A binder for this site on the YokE-like PH domain-containing protein from Enterococcus asini faced a mixed chemical surface. Leucines and aromatic rings lay among glutamines and acidic side chains, so covering the greasy parts risked stripping water from polar groups that would then need new partners.

The target sequence: MENVTDFQQVFSPTQQFLLLQAYVDQVLTEAELLNFSLLETTDQVPVVFYSKGMLVITPAVDFDQFSHAFYPAKDLGLRQAQEKLEITASTGHWELAFQDEAEARQMKADLTYLLQQTAEQ

The starting nanobody: QWQLVESGGGLVQAGGSLRLSCTASGFTISRLLLGWYRQTAGNEREWVAFIFRYDNSAYADSVKGRFTISRDNAKNTVYLQMNSLKPEDTAVYYCAAIDVVRGRFSWGQGTPVTVSS

Backbone model:
Amino acid sequence: MENVTDFQQVFSPTQQFLLLQAYVDQVLTEAELLNFSLLETTDQVPVVFYSKGMLVITPAVDFDQFSHAFYPAKDLGLRQAQEKLEITASTGHWELAFQDEAEARQMKADLTYLLQQTAEQ
Amino acid sequence: QWQLVESGGGLVQAGGSLRLSCTASGFTISRLLLGWYRQTAGNEREWVAFIFRYDNSAYADSVKGRFTISRDNAKNTVYLQMNSLKPEDTAVYYCAAIDVVRGRFSWGQGTPVTVSS
Repeated sequence: MENVTDFQQVFSPTQQFLLLQAYVDQVLTEAELLNFSLLETTDQVPVVFYSKGMLVITPAVDFDQFSHAFYPAKDLGLRQAQEKLEITASTGHWELAFQDEAEARQMKADLTYLLQQTAEQ
Repeated sequence: QWQLVESGGGLVQAGGSLRLSCTASGFTISRLLLGWYRQTAGNEREWVAFIFRYDNSAYADSVKGRFTISRDNAKNTVYLQMNSLKPEDTAVYYCAAIDVVRGRFSWGQGTPVTVSS
């Protein structure tokens, strides 16, 4: 009847993060895993930046399965507004928030450098 | 068709060691999240350890420094080395293999471990 009946599918926040990390490990190549950023939007959407672009990750309600949409680096724009960083693509937009303007500025620079590595090829 | 079979449980004195094994059939473990959980009577199952696709690992605080998760992809097997065992480690130990892309879980039937004082 219940193949996981006694395993309680309620994952702790630590386990939820580890499952999300496992998804990134199962989707990115070993080389891509050397340099990426896993971040969360202001409306709590997990996003991954890496050399080819951005993944917008959708966890299942139970955190037992994940999927994503891919946005190539050439389709992404980054714009800072005070302590926030806006991400735009032709078919979407997202917002990151940081503690202050300096942190947002540093993250914008870091993501720009990360995304430009593939675009220079 | 996914099957996991645990082995290596038993009775051991406090301070002793055991090595649990879990062999998969019907699927390949090399790209999956693998883990161990344990359960005592009347309690919820407790997460013990995970090992990730590229062999980094994470542990519950109660076992850090005493337990080591590892795997052998050629043998399709995951291990739990348990050292410095305490009576509170007494539980049924369950192995898990997790594909978070497809949402597939496979669980073993458990191997009991008893640590005597």

All structures here were modelled, and every verdict on binding is a prediction drawn from the computed interface rather than a measurement. Residues are numbered sequentially along each chain, not by an antibody scheme.

## Variant 1: V100G

The first replacement removed the side chain of binder Val100, in CDR3, which touched target Leu19, Ala22, Tyr23 and Phe66. The variant ranked lower than the start. Glycine kept a backbone hydrogen bond to target Gln26 but lost the packing and a backbone bond to Phe66. The pose shifted, suggesting that the side chain had helped seat the loop.

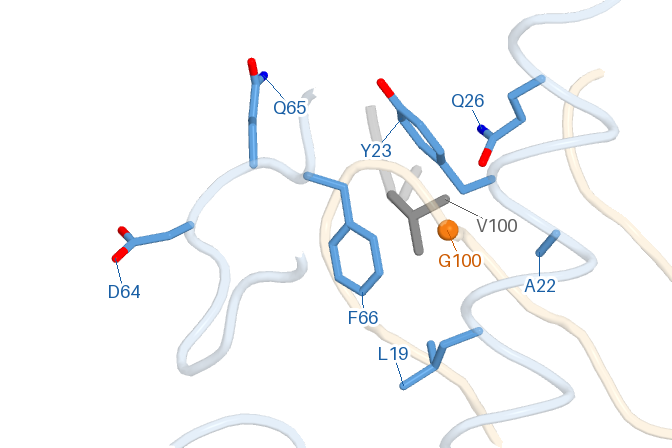
V100G near target Leu19, Ala22, Tyr23 and Phe66, with the old side chain gray, the new one orange and target residues blue. The close-ups each come from a single predicted structure, whose polar contacts are dashed; only those that persist from model to model count as bonds in the text.

## Variant 2: V100L

V100L lengthened the same valine, amid target Leu19, Ala22, Tyr23 and Phe66. This was a predicted gain and was carried forward. Leucine preserved all of valine's contacts and also reached target Asp64, while binder Phe50 picked up target Leu19. The extra carbon probably filled the space more completely.

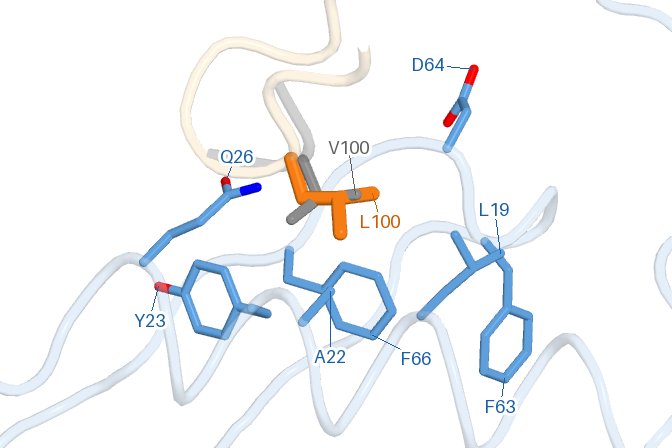
V100L among target Leu19, Ala22, Tyr23, Asp64 and Phe66.

## Variant 3: D99G

Binder Asp99, in CDR3, only grazed target Gln26. Replacing it with glycine ranked far lower than the best design so far, and no reliable pose emerged. The contacts did not explain this, though glycine's flexibility may have unsettled the loop beside binder Leu100.

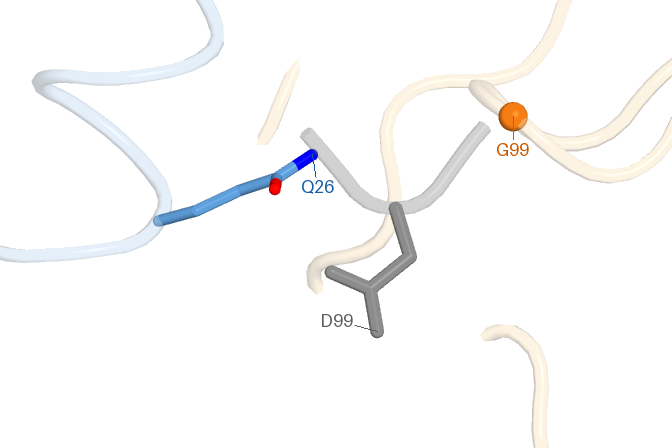
D99G laid onto the earlier design's pose, beside target Gln26.

## Variant 4: F105Y

F105Y added a hydroxyl to a CDR3 ring that rested against target Phe11. The result was a poorer predicted binder. Tyrosine lay against target Asp64 instead, perhaps because its polar tip suited the aromatic neighbour less well.

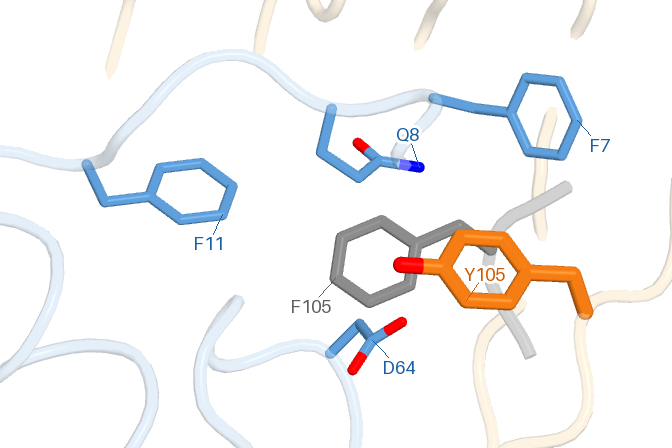
F105Y with target Phe7, Gln8, Phe11 and Asp64.

## Variant 5: L100Y

Tyrosine next replaced binder Leu100, which nestled among target Leu19, Ala22, Tyr23, Asp64 and Phe66. The predicted loss was large. The nanobody could not be placed with confidence, plausibly because the ring was too bulky for this pocket.

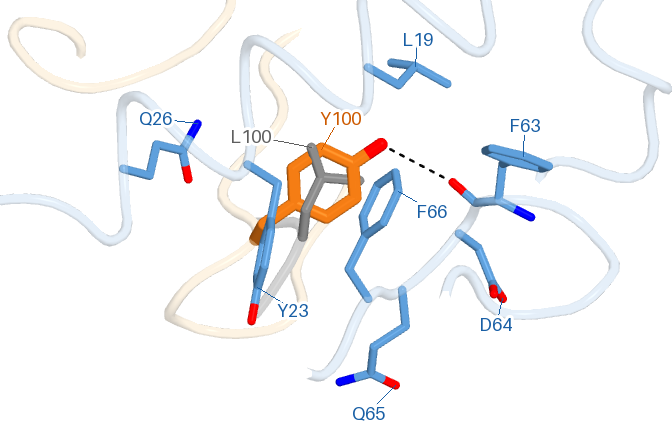
L100Y with target Leu19, Tyr23, Asp64 and Phe66.

## Variant 6: I98L

Binder Ile98, in CDR3, hydrogen-bonded to target Gln26 through its backbone. Changing it to leucine was predicted to be about neutral, and isoleucine stayed. The bond persisted, as might be expected of a contact that did not use the side chain.

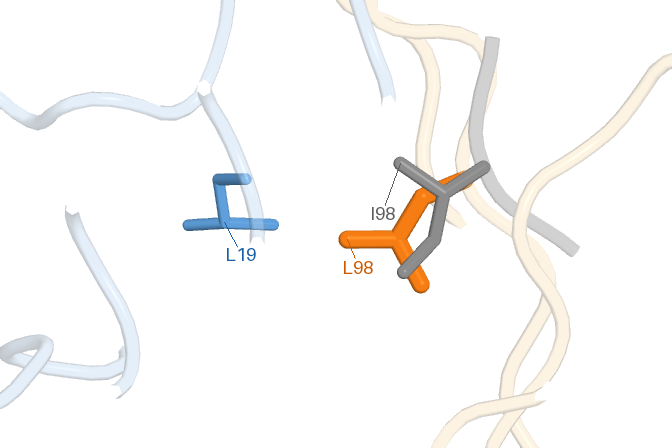
I98L beside target Leu19.

## Variant 7: N56R

In CDR2, binder Asn56 had no consistent contact with the target. With arginine in its place the design ranked higher, becoming the best so far. Arg56 formed a hydrogen bond to target Gln21 and a salt bridge to Asp25, while the binder's framework Arg45 settled against target Phe7. Length and positive charge probably let arginine engage polar groups beyond asparagine's reach.

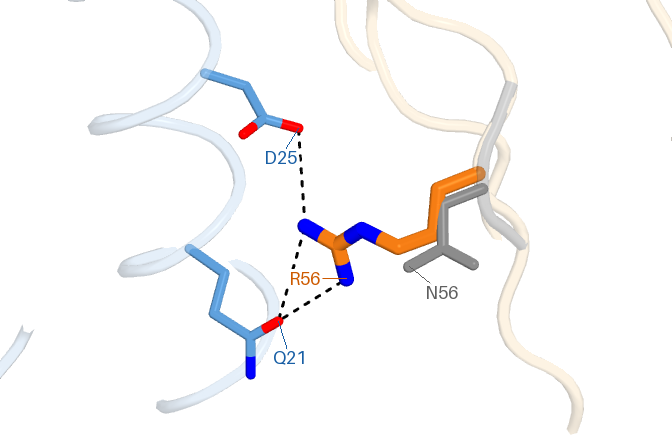
N56R with target Gln21 and Asp25.

## Variant 8: R53E

R53E reversed the charge of a CDR2 residue that lay against target Asp25 and hydrogen-bonded to its backbone. It was predicted to be deleterious. Glutamate found no lasting partner, likely because it could not donate that bond and was repelled by the acidic surface.

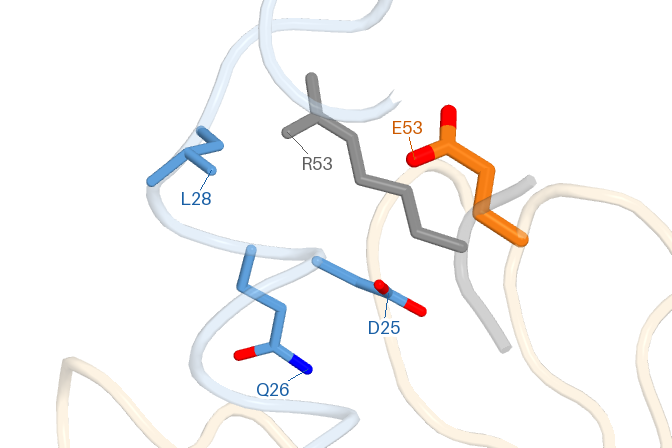
R53E near target Asp25, Gln26 and Leu28.

## Variant 9: L100Q

L100Q put an amide where the binder's leucine met target Leu19, Ala22, Tyr23, Asp64 and Phe66. This variant ranked far lower. Glutamine kept both backbone bonds and added a hydrogen bond to the backbone of Leu19, but packed only against Tyr23 and Phe66. Binder Phe50, Ile98 and Phe105 also lost contacts. The new bond apparently did not repay the cost of burying a polar group.

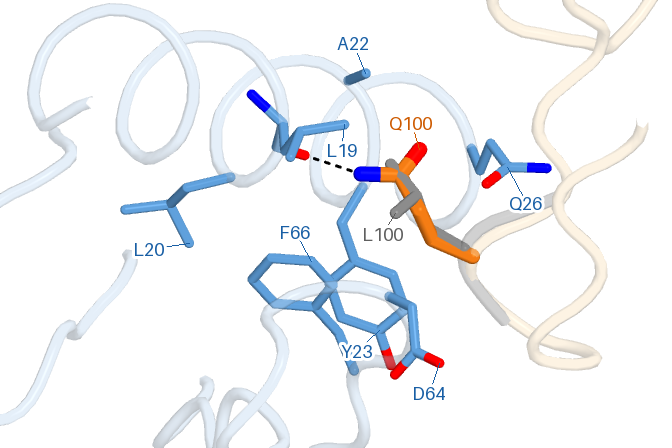
L100Q among target Leu19, Ala22, Tyr23 and Phe66.

## Variant 10: F50M

Binder Phe50, in CDR2, covered target Leu18 and Leu19. Exchanging it for methionine made a much poorer predicted binder. Methionine scarcely reached either leucine, and binder Arg56 lost its salt bridge. A flexible chain, though hydrophobic, seemed no substitute for a broad ring.

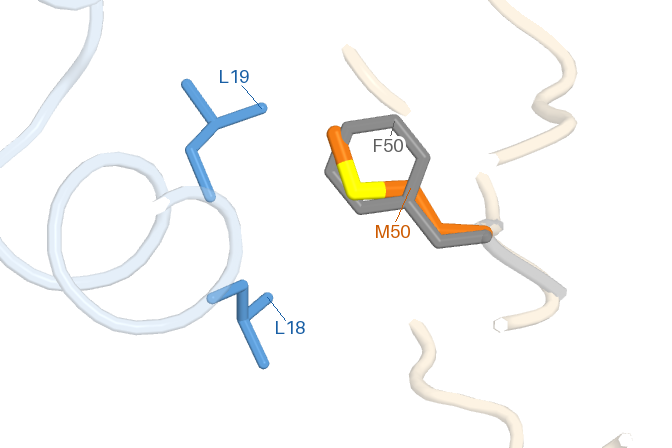
F50M beside target Leu18 and Leu19.

## Variant 11: G103L

G103L added a side chain to a CDR3 glycine that just brushed target Asp64 and Gln65. A large predicted loss followed. Leucine touched Gln65 and other CDR3 residues gained contacts, but binder Leu100 lost its backbone bond to target Phe66, and binder Arg45 and Phe50 lost packing. Glycine may have allowed a loop shape that leucine could not adopt.

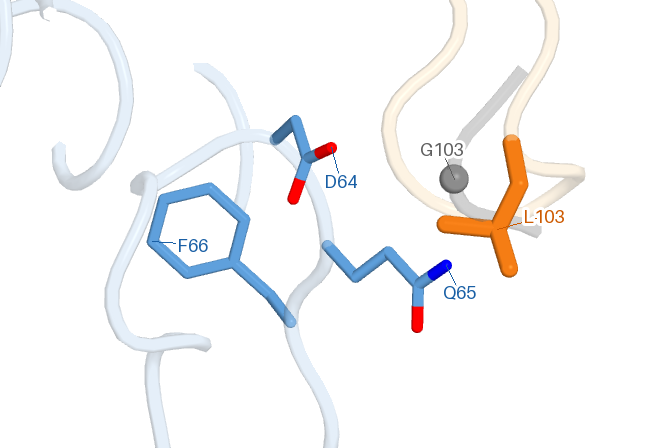
G103L with target Asp64, Gln65 and Phe66.

## Variant 12: L100D

Aspartate took the place of binder Leu100, in the pocket lined by target Leu19, Tyr23 and Phe66. This was predicted to be strongly deleterious, and it yielded no trustworthy pose. Burying a negative charge among nonpolar groups, close to target Asp64, was probably too costly.

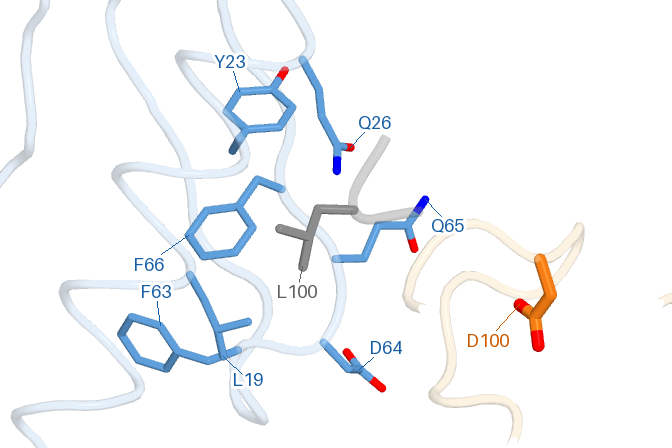
L100D laid onto the earlier design's pose, near target Leu19, Tyr23, Asp64 and Phe66.

## Variant 13: L100I

L100I moved only a branch point in the side chain that touched target Leu19, Ala22, Tyr23, Asp64 and Phe66. The design ranked far lower. Isoleucine gained target Gln65 but gave up Leu19 and the backbone bond to Gln26, while binder Arg45 left target Phe7. Shape therefore seemed to matter alongside hydrophobicity.

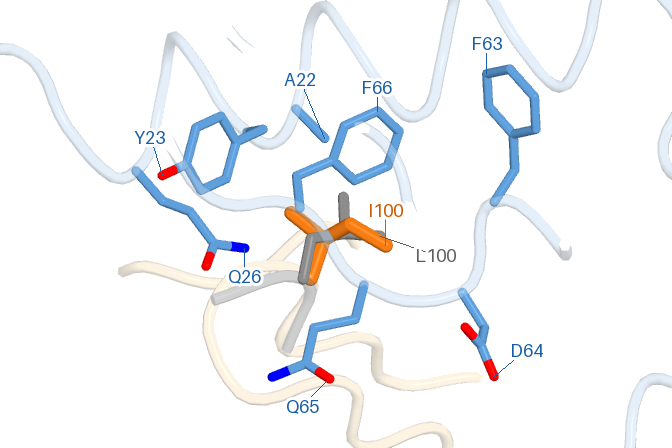
L100I among target Ala22, Tyr23, Gln26, Gln65 and Phe66.

## Variant 14: L33I

The binder's Leu33, in CDR1, sat against target Ala22. Switching it to isoleucine brought a large predicted loss. Ile33 kept Ala22, and both it and binder Arg53 reached target Gln26. However, binder Phe52 and Arg56 lost target Gln21, and Arg53 stopped packing against target Asp25. Branching nearer the backbone may have nudged CDR2 out of position.

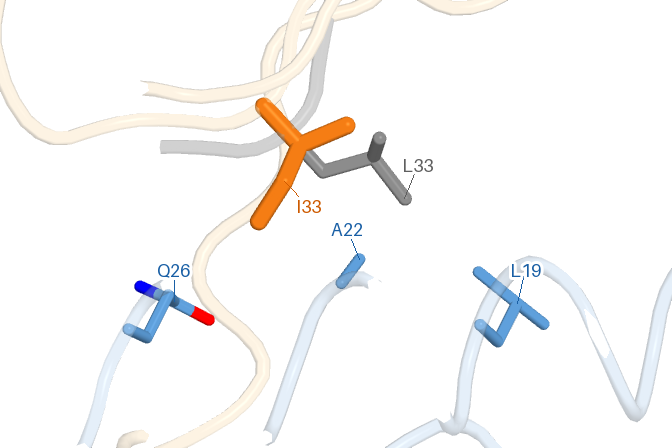
L33I with target Leu19, Ala22 and Gln26.

## Variant 15: F52E

F52E replaced a CDR2 ring that spanned target Leu18, Gln21 and Ala22. The variant was a far poorer predicted binder, with no dependable pose. The likely cause was trading nonpolar cover for a negative charge near target Asp25.

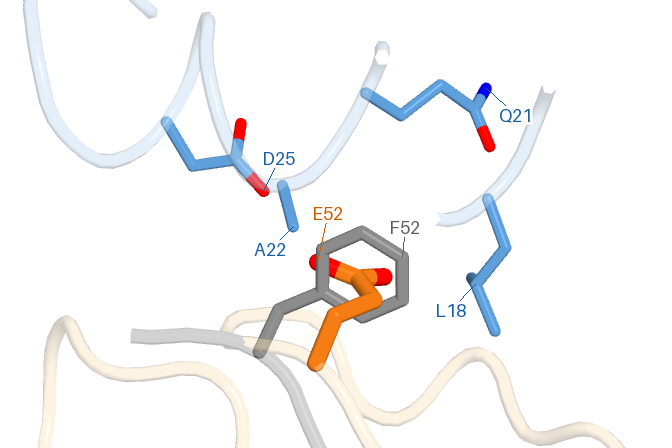
F52E near target Leu18, Gln21, Ala22 and Asp25.

## Variant 16: L100V

L100V restored the starting residue in place of the leucine that filled the space between target Leu19, Tyr23 and Asp64. It ranked lower. Valine no longer reached Asp64, binder Phe50 lost target Leu19, and target Gln26 traded its bond with binder Ile98 for contacts with Asp99 and Val101. Valine probably underfilled the pocket, though its smaller size may have made its branching easier to accommodate than isoleucine's.

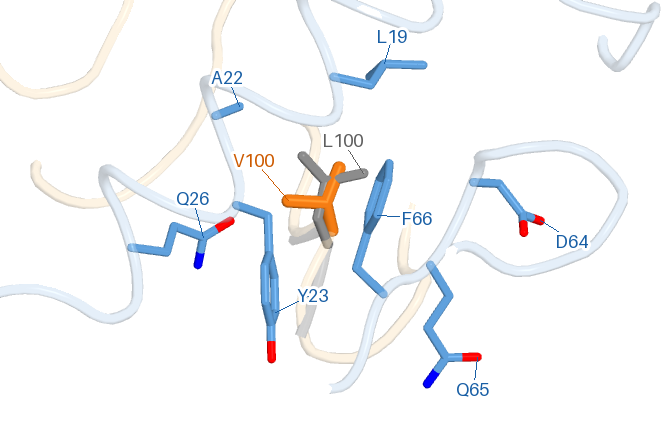
L100V among target Leu19, Tyr23, Gln26, Asp64 and Phe66.

## Variant 17: F52Y

F52Y added a hydroxyl to the binder ring lying over target Leu18, Gln21 and Ala22. The outcome was a predicted loss. Tyrosine kept Leu18 and hydrogen-bonded to Gln21, but left Ala22, and binder Arg56 lost its own bond to Gln21. The hydroxyl appeared to take over an existing partner at the expense of packing.

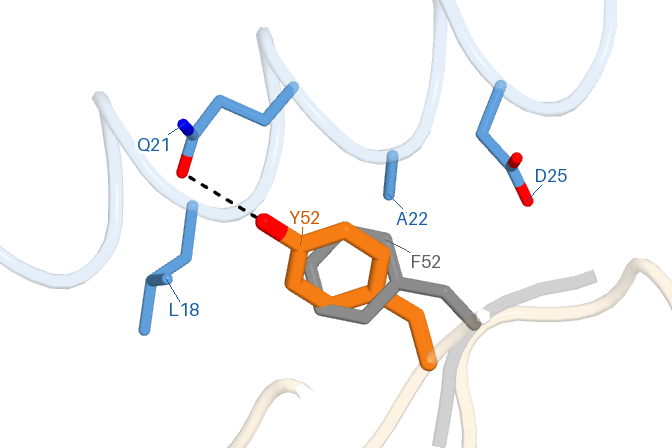
F52Y with target Leu18, Gln21, Ala22 and Asp25.

## Variant 18: Y54L

Binder Tyr54, in CDR2, leaned on target Glu30 and Leu33. Leucine here was predicted to be beneficial and was kept. It held the same partners, while binder Phe52 reached target Asp25 and binder Arg53 added hydrogen bonds to Asp25 and the backbone of target Leu28. Binder Arg56 lost its salt bridge. The smaller side chain may have let CDR2 settle closer.

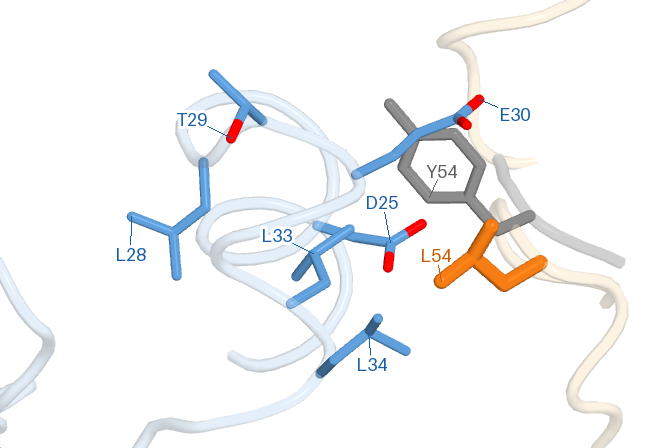
Y54L near target Asp25, Leu28, Glu30 and Leu33.

## What this target wants

The best design overall carried N56R+Y54L+V100L and ranked far higher than the start, with a confidently predicted interface.

Its sequence: QWQLVESGGGLVQAGGSLRLSCTASGFTISRLLLGWYRQTAGNEREWVAFIFRLDRSAYADSVKGRFTISRDNAKNTVYLQMNSLKPEDTAVYYCAAIDLVRGRFSWGQGTPVTVSS

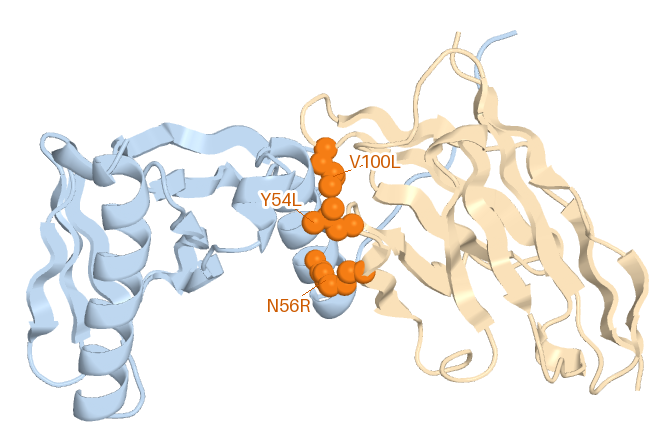
The final complex, with the target pale blue, the binder pale orange and side chains that differ from the start as orange spheres.

In CDR3, the predictions favored leucine at binder position 100, packed among target Leu19, Ala22, Tyr23 and Phe66, with its backbone bonded to Gln26 and Phe66. Every smaller, bulkier, polar or differently branched alternative tried fared worse. They also favored keeping binder Phe105 against target Phe11, and binder Asp99 and Gly103 despite their sparse contacts.

Along the target helix from Leu18 to Ala22, the preferred binder residues were phenylalanines at 50 and 52 and leucine at 33. Leucine outranked tyrosine at 54, and arginines at 53 and 56 supplied hydrogen bonds around target Gln21 and Asp25. The predictions argued against new acidic groups at 52, 53 or 100, against hydroxyls on the rings at 52 and 105, and against treating leucine and isoleucine as interchangeable where the side chain did the packing.